# Designing a minibinder for a Coat F domain-containing protein

The target is a Coat F domain-containing protein from Carboxydocella, possibly a single domain of it. The binding site is mostly helical, with loops at the target's N-terminus and between helices. The binder has 72 residues, arranged as a leading loop and two helices.

Target sequence: MPAKLNDQDLMQLLLSDHKASAQHMLMCVLECANDALRTDCQNILNKTLDHQKQIWQAMNQRGWYQVQAATVQELARVQNQINQATQQLQMQ

Starting binder: MSKSKKNNFSPEIRKLAEDIAEKILEHIIILSEAFKERSKKNSEDSKKDAKLAAKLAPLFKKFYDKLVEILN

The predicted pose of the binder on its target:
Amino acid sequence: MPAKLNDQDLMQLLLSDHKASAQHMLMCVLECANDALRTDCQNILNKTLDHQKQIWQAMNQRGWYQVQAATVQELARVQNQINQATQQLQMQ
Amino acid sequence: MSKSKKNNFSPEIRKLAEDIAEKILEHIIILSEAFKERSKKNSEDSKKDAKLAAKLAPLFKKFYDKLVEILN
């Protein structure tokens, strides 16, 4: 048994499980043959995404979600790589 | 001493997790009813849809059971 869980631990567990559930629900929406079932699955997917956003917001407001600063730096690196590749293609 | 140990969550976080648990239970019910309805039909489309519903309900059940255990 893990040690006693705190708020941050619970929110991380919920976030991880909602991300996984959303992936499964999206695939099932895409595979459904019957419109009524597809609508039900799409509604479940939408609610799952709504909850994932609430969890993310709660974590972000409390400073528990660390990825954003690194993501901005990573995006800047990727943008620079794209800019360099685009310049190479244009110089051909 | 460890038998009386409970997870202490702030009221706001506990409320969010409890609201999520209730909605997951609703998802399980919707998928279980869909499985029952699609299983009654013989078309290939209905059989496929029954398989999809039957695959998804256990995923939410696993999540629900874990969450309820953590909240208790």

All structures and binding effects described here are computed predictions, not measurements. Each step alters the parent sequence, meaning the best design so far. Substitutions are always in the binder.

## Step 1: N7Y/K23D

The predicted effect of N7Y/K23D on binding is positive. In the binder's loop, N7 lies against target L5 and hydrogen-bonds to its backbone. The larger Y7 bonds instead to the backbone of target P2 and covers P2, K4 and L5. In helix 1, D23 stays against target K47 and H51 and adds a hydrogen bond to H51. A broad ring on the target's tail and an acid beside its lysine are both plausible contributors. This variant becomes the parent sequence.

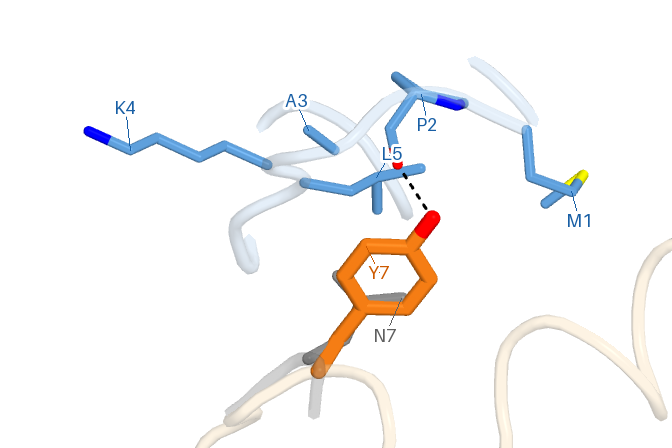
N7Y beside target M1 to L5, with the old side chain gray, the new one orange and target residues blue. Here and below, any dashes link polar atoms that lie close in one sampled model; only those that persist from model to model count as bonds in the text.

## Step 2: H27I/L31Y

The predicted interaction between the target and the H27I/L31Y variant suffers. In helix 1, I27 keeps the histidine's contact with target I44 but loses K47. L31 rests on target I44, whereas Y31 also reaches M25 and C41. Wider contact need not mean better fit, and this largely nonpolar patch may accommodate a bulky, hydroxyl-bearing ring poorly. The parent sequence stands.

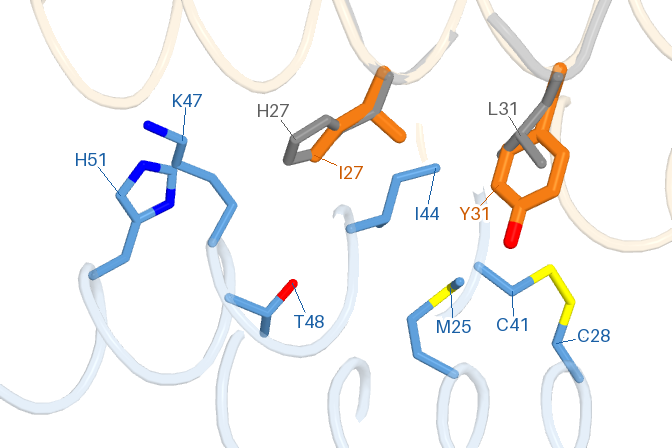
L31Y and H27I near target M25, C41, I44 and K47.

## Step 3: N8D/L16F/K48R/D49F

Variant N8D/L16F/K48R/D49F, modelled against the target, shows a loss in affinity. Loop position 8 has little contact either way, and F16 in helix 1 extends onto target L14 and I55. In helix 2, R48 gives up the lysine's hydrogen bond to the target E31 backbone. F49 retains target L37 but cannot reproduce the aspartate's bonds to the A33 and N34 backbone. These polar losses probably outweigh the extra packing, and the variant is dropped.

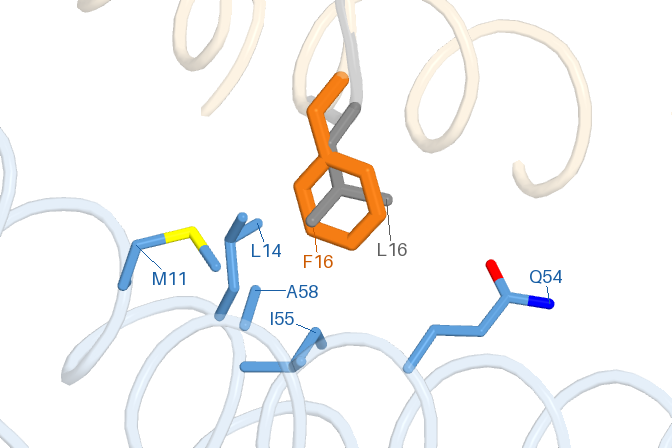
L16F among target M11, L14, Q54 and I55.

## Step 4: D49Y/L52M

The computed effect of D49Y/L52M on binding is negative. Y49 touches only target L37, again forfeiting the bonds to A33 and N34. Nearby, M52 trades the leucine's packing on target E31 and C32 for C28. Both substitutions withdraw contact from the same target loop, which may explain the result. Neither is retained.

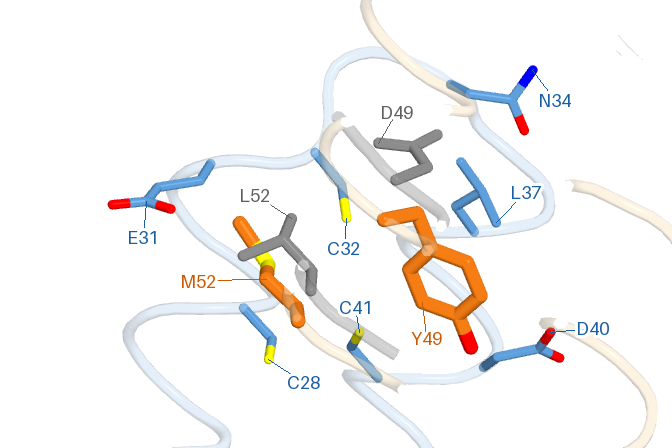
D49Y and L52M beside target C28, E31, C32, N34 and L37.

## Step 5: D23V/H27T/K48I/D49L

The modelled interaction between the target and the D23V/H27T/K48I/D49L variant weakens. V23 loses the hydrogen bond to target H51, and T27 keeps I44 but not K47. I48 and L49 cannot bond through their side chains to the target's E31, A33 and N34 backbone. Binder D45 picks up a bond to the target N34 backbone, apparently too little to compensate. The parent sequence is unchanged.

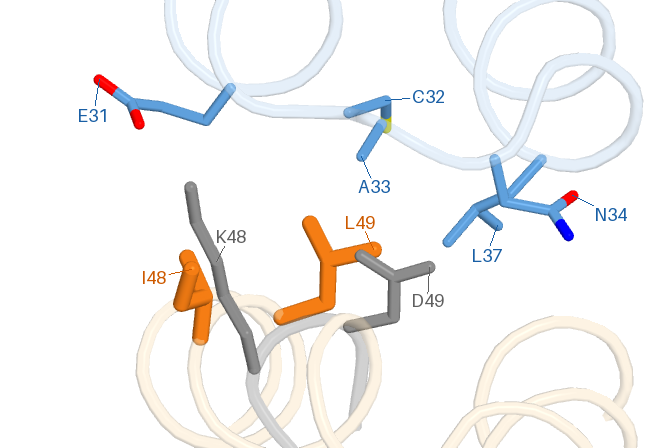
D49L and K48I along target E31 to N34 and L37.

## Step 6: H27D/K48N/F60W/F63L

Variant H27D/K48N/F60W/F63L shows essentially no change in predicted affinity. D27 forms a salt bridge with target K47, and N48 preserves the bond to the E31 backbone. In helix 2, W60 covers target S21, M25 and I44 just as phenylalanine does, while L63 keeps D17 but releases L14 and H18. Preserving the roles of positions 48 and 60 may be why the set is tolerated. It is not carried forward.

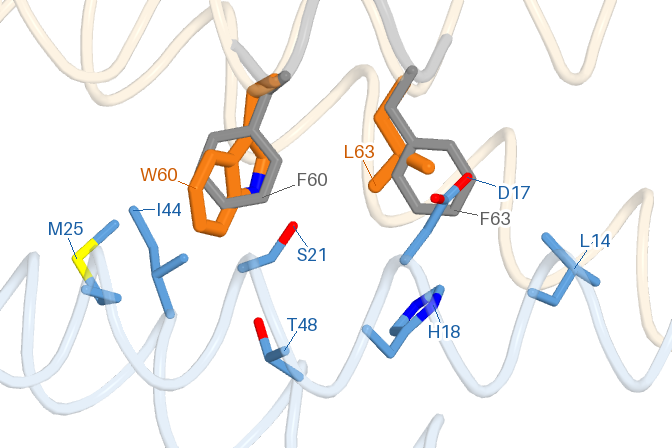
F60W and F63L facing target L14, D17, H18, S21, M25 and I44.

## Step 7: S10N/K66R/E69V/I70N

The predicted effect of S10N/K66R/E69V/I70N on binding is neutral. N10 loses the serine's side-chain bond to target D7 but keeps the backbone one. R66, still positive, maintains the salt bridge to target D17. At the binder's C-terminus, V69 and N70 let go of target M1, and N70 also leaves L13. Binder Y7 loses target P2, so these peripheral contacts seem individually modest. The parent sequence stays.

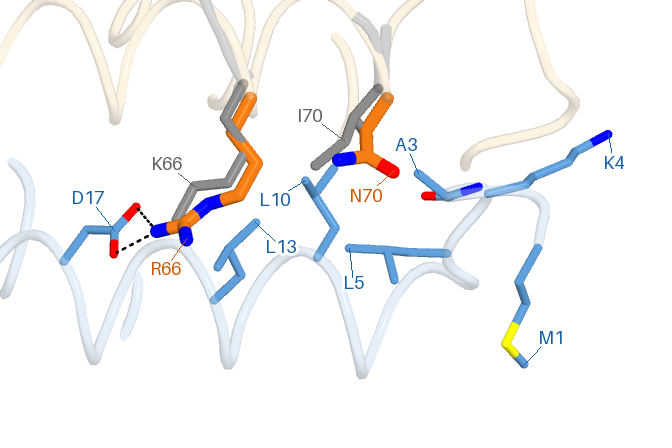
I70N and K66R near target M1, L5, L13 and D17.

## Step 8: Y7H/L31Y/R38Y/F60Y

The computed interaction between the target and the Y7H/L31Y/R38Y/F60Y variant suffers. H7 releases target P2 and bonds to the L5 backbone. Y31 again spreads onto target M25 and C41, and Y38 gains a bond to the L37 backbone that arginine lacks. Y60 keeps target M25 but loses S21 and I44. Two new hydroxyls around the same nonpolar patch may be costly, though their effects cannot be separated. The variant is rejected.

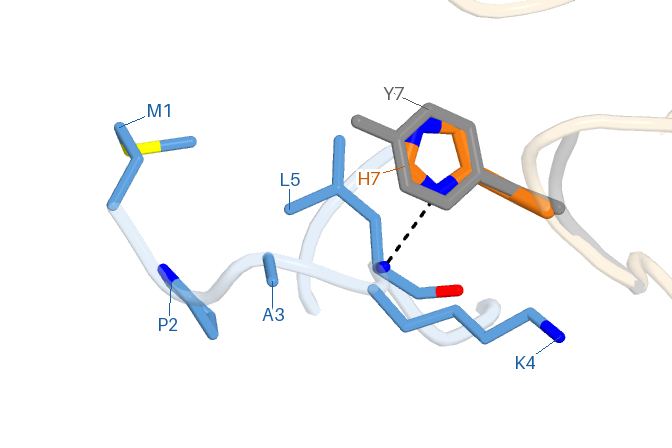
Y7H against target M1 to L5.

## Step 9: I20P/L31E/D49E/E69D

Variant I20P/L31E/D49E/E69D shows a large loss in predicted affinity. P20 loses target I55, and proline tends to disrupt a helix. E31 leaves target I44 to bond with H24, E49 abandons the A33 and N34 backbone for M27, and D69 loses M1. The whole binder shifts on the target, so these new contacts may reflect displacement more than local preference. Nothing is kept.

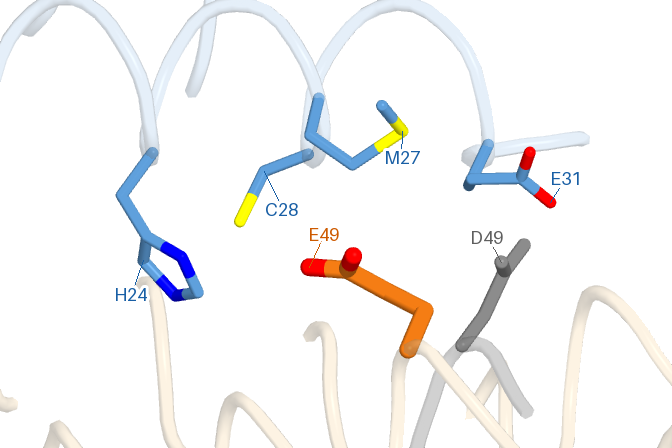
D49E near target H24, M27, C28 and E31, with the old binder laid onto the new pose.

## Step 10: S2N/L56A/L59M/F63N

The modelled effect of S2N/L56A/L59M/F63N on binding is positive. Position 2 stays clear of the target. In helix 2, A56 only grazes target H24, M25 and C28, where leucine packs. M59 adds target S21 to its H24 contact, and N63 keeps D17 while releasing L14 and H18. Smaller side chains may let the helix settle, and asparagine may suit an acidic neighbor, but the contacts alone do not explain the gain. This variant becomes the parent sequence.

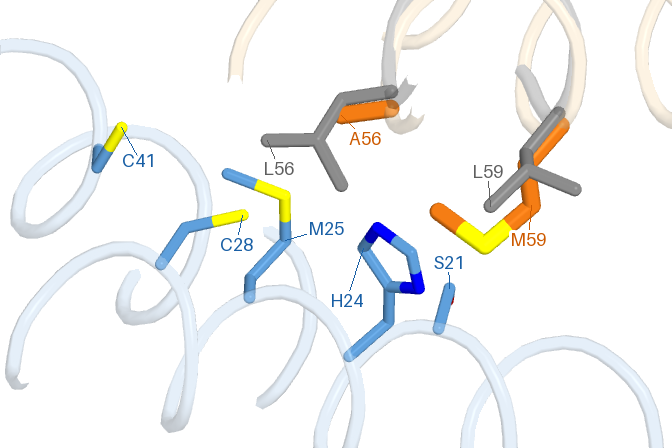
L56A and L59M opposite target S21, H24, M25 and C28.

## Step 11: K6V/I20Y

The predicted interaction between the target and the K6V/I20Y variant deteriorates. V6 loses the lysine's contact with target M1. I20 sits among target H18, H51 and I55, whereas Y20 lies against L14 and H18. The ring is plausibly too large for the space that isoleucine fills. The parent sequence stands.

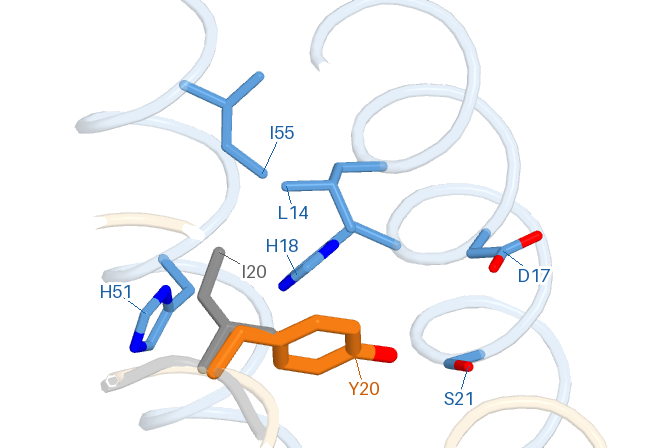
I20Y among target L14, H18, H51 and I55.

## Step 12: D23P/D45A

Variant D23P/D45A, modelled against the target, shows no appreciable change in affinity. P23 touches target K47 and H51 without the aspartate's hydrogen bond, and A45 largely withdraws from A33. Binder K48 gains a salt bridge to target E31, perhaps offsetting these losses. The H51 bond thus appears dispensable, and even proline is tolerated here. The variant is not adopted.

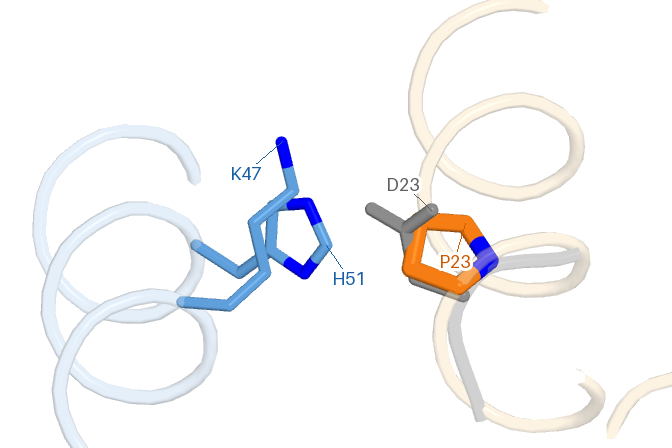
D23P beside target K47 and H51.

## Step 13: E12Y/I20V/H27S/L67Y

The computed effect of E12Y/I20V/H27S/L67Y on binding is neutral. Y12 packs against target R62, which the glutamate only brushes. Y67 keeps target L14 and adds a hydrogen bond to D17. Meanwhile, the smaller V20 loses target H18 and I55, and S27 loses K47. Gains and losses may cancel, and the parent sequence remains.

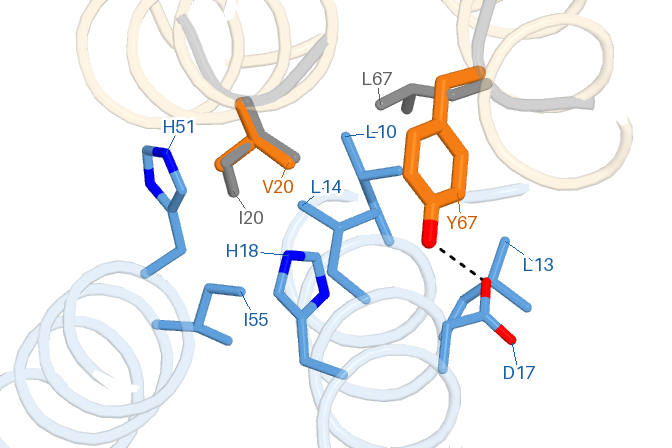
I20V and L67Y near target L14, D17, H18, H51 and I55.

## Step 14: I13L/E26V/L31I/L52Y

The modelled interaction between the target and the I13L/E26V/L31I/L52Y variant suffers. L13 adds target W64 to its D7, M11 and R62 contacts, position 26 stays off the interface, and I31 still meets I44. Y52 loses target C32, while binder K48 loses its hold on E31, including the backbone bond. Disturbance beside that target loop is a likely cause. The variant is dropped.

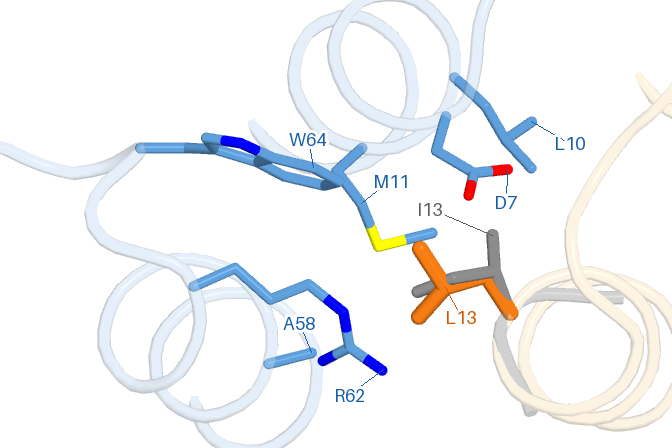
I13L among target D7, M11, R62 and W64.

## Step 15: E12F/D19N/D23E/I30V

Variant E12F/D19N/D23E/I30V shows about the same predicted affinity. F12 lies on target R62, N19 remains marginal to H51, and V30 keeps D40. The longer E23 exchanges the hydrogen bond to target H51 for a salt bridge with K47. One polar partner seems to serve about as well as the other. The parent sequence is retained.

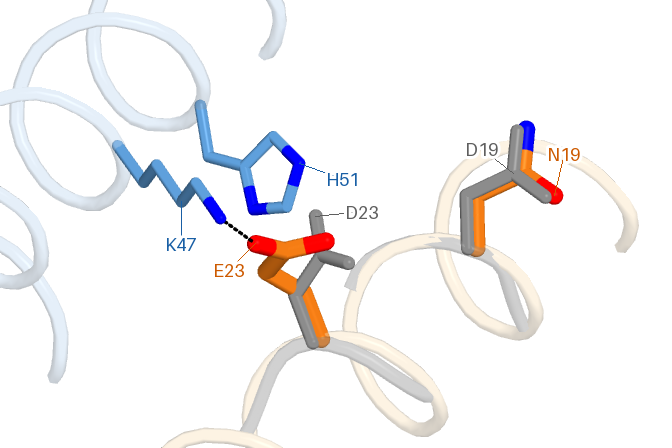
D23E and D19N next to target K47 and H51.

## Step 16: S10R/L16Q/N63H/K66R

The predicted effect of S10R/L16Q/N63H/K66R on binding is neutral. R10 keeps the backbone bond to target D7 and forms a salt bridge with it. Q16 loosens the leucine's packing on target M11, Q54 and I55. H63 and R66 both maintain contact with target D17, and R66 also reaches M1. The new charge pair may balance the lost packing. The parent sequence stays.

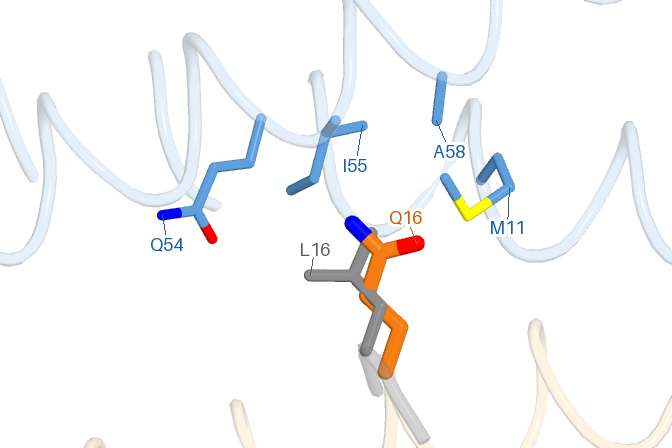
L16Q facing target M11, Q54, I55 and A58.

## Step 17: F9L/E12V/K48Y/F60A

The computed interaction between the target and the F9L/E12V/K48Y/F60A variant suffers severely. L9 keeps target L10 but releases L5 and N6, and binder Y7 slips off P2 and K4. V12 remains marginal to target R62, while Y48 bonds to the side chain of target E31 instead of its backbone. A60 loses all steady contact with target S21, M25 and I44. Removing both phenylalanines probably leaves nonpolar surface uncovered. The variant is rejected.

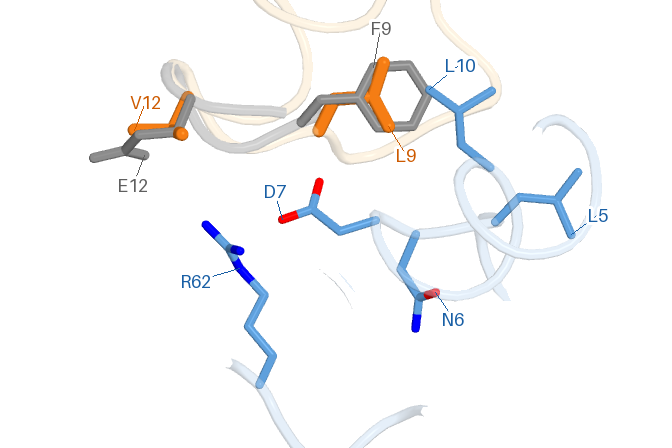
F9L and E12V near target L5, N6, L10 and R62.

## Step 18: I30R/L31Y/D45Y/K55Q

Variant I30R/L31Y/D45Y/K55Q, modelled against the target, shows a large loss in affinity. R30 loses the isoleucine's contact with target D40 and forms no salt bridge despite its charge. Y31 spreads from target I44 onto L37 and C41, Y45 moves from A33 to N34, and Q55 settles on H24. Tyrosine at 31 again accompanies a decline, suggesting crowding, though the contacts do not explain so large a drop. The parent sequence stands.

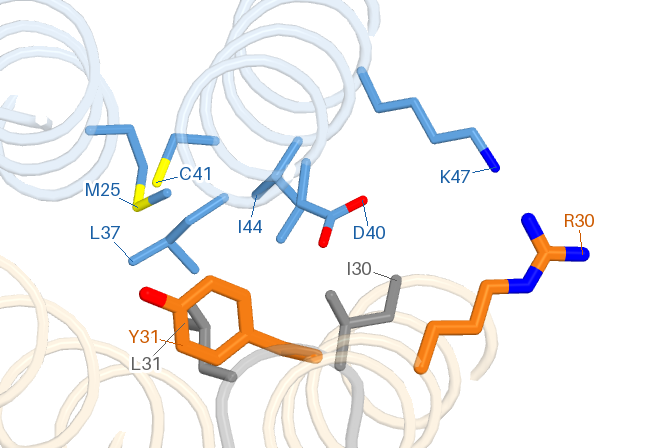
L31Y and I30R near target L37, D40, C41 and I44.

## The final design

The best design comes from step 10 and carries S2N/L56A/L59M/F63N on top of N7Y/K23D. It is predicted to bind better than the starting sequence, with a confidently modelled interface.

Final binder: MNKSKKYNFSPEIRKLAEDIAEDILEHIIILSEAFKERSKKNSEDSKKDAKLAAKAAPMFKKNYDKLVEILN

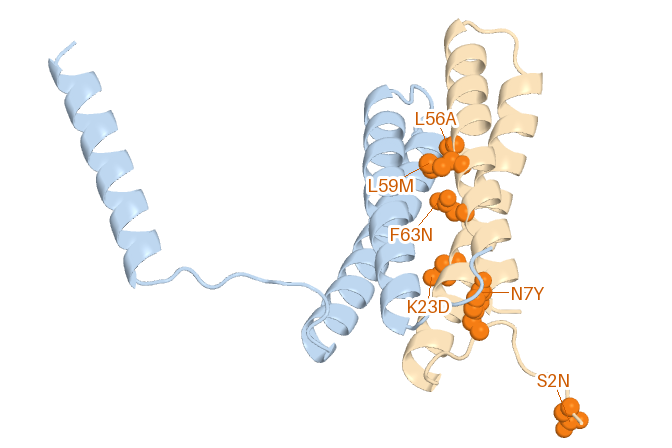
The final complex, with the target pale blue, the binder pale orange and side chains that differ from the start as orange spheres.

## What the target wants from a binder

Because every step combines substitutions, preferences at single positions are inferences. At the center, the predictions favor a nonpolar aromatic at binder position 60, against target S21, M25 and I44. They favor compact aliphatic residues at 20, by target H18, H51 and I55, and leucine at 31, on I44.

At one end, the favored designs bond to the target's backbone: aspartate at 49 for A33 and N34, and lysine or asparagine at 48 for E31, with leucine at 52 packing alongside. At the other, binder Y7 and F9 cover the target's N-terminal tail, and a positive residue at 66 pairs with target D17. Along helix 2, the favored combination is a small residue at 56, methionine at 59 and a polar residue at 63. Positions 10, 12 and 23 appear more forgiving, with an acid at 23 suiting target K47 and H51.

The predictions disfavor replacing binder D49, even with glutamate, placing tyrosine at 20 or 31, putting proline at 20, and stripping the rings from 9 and 60. Extra bulk is generally not predicted to repay the loss of a well-placed hydrogen bond to the target's backbone.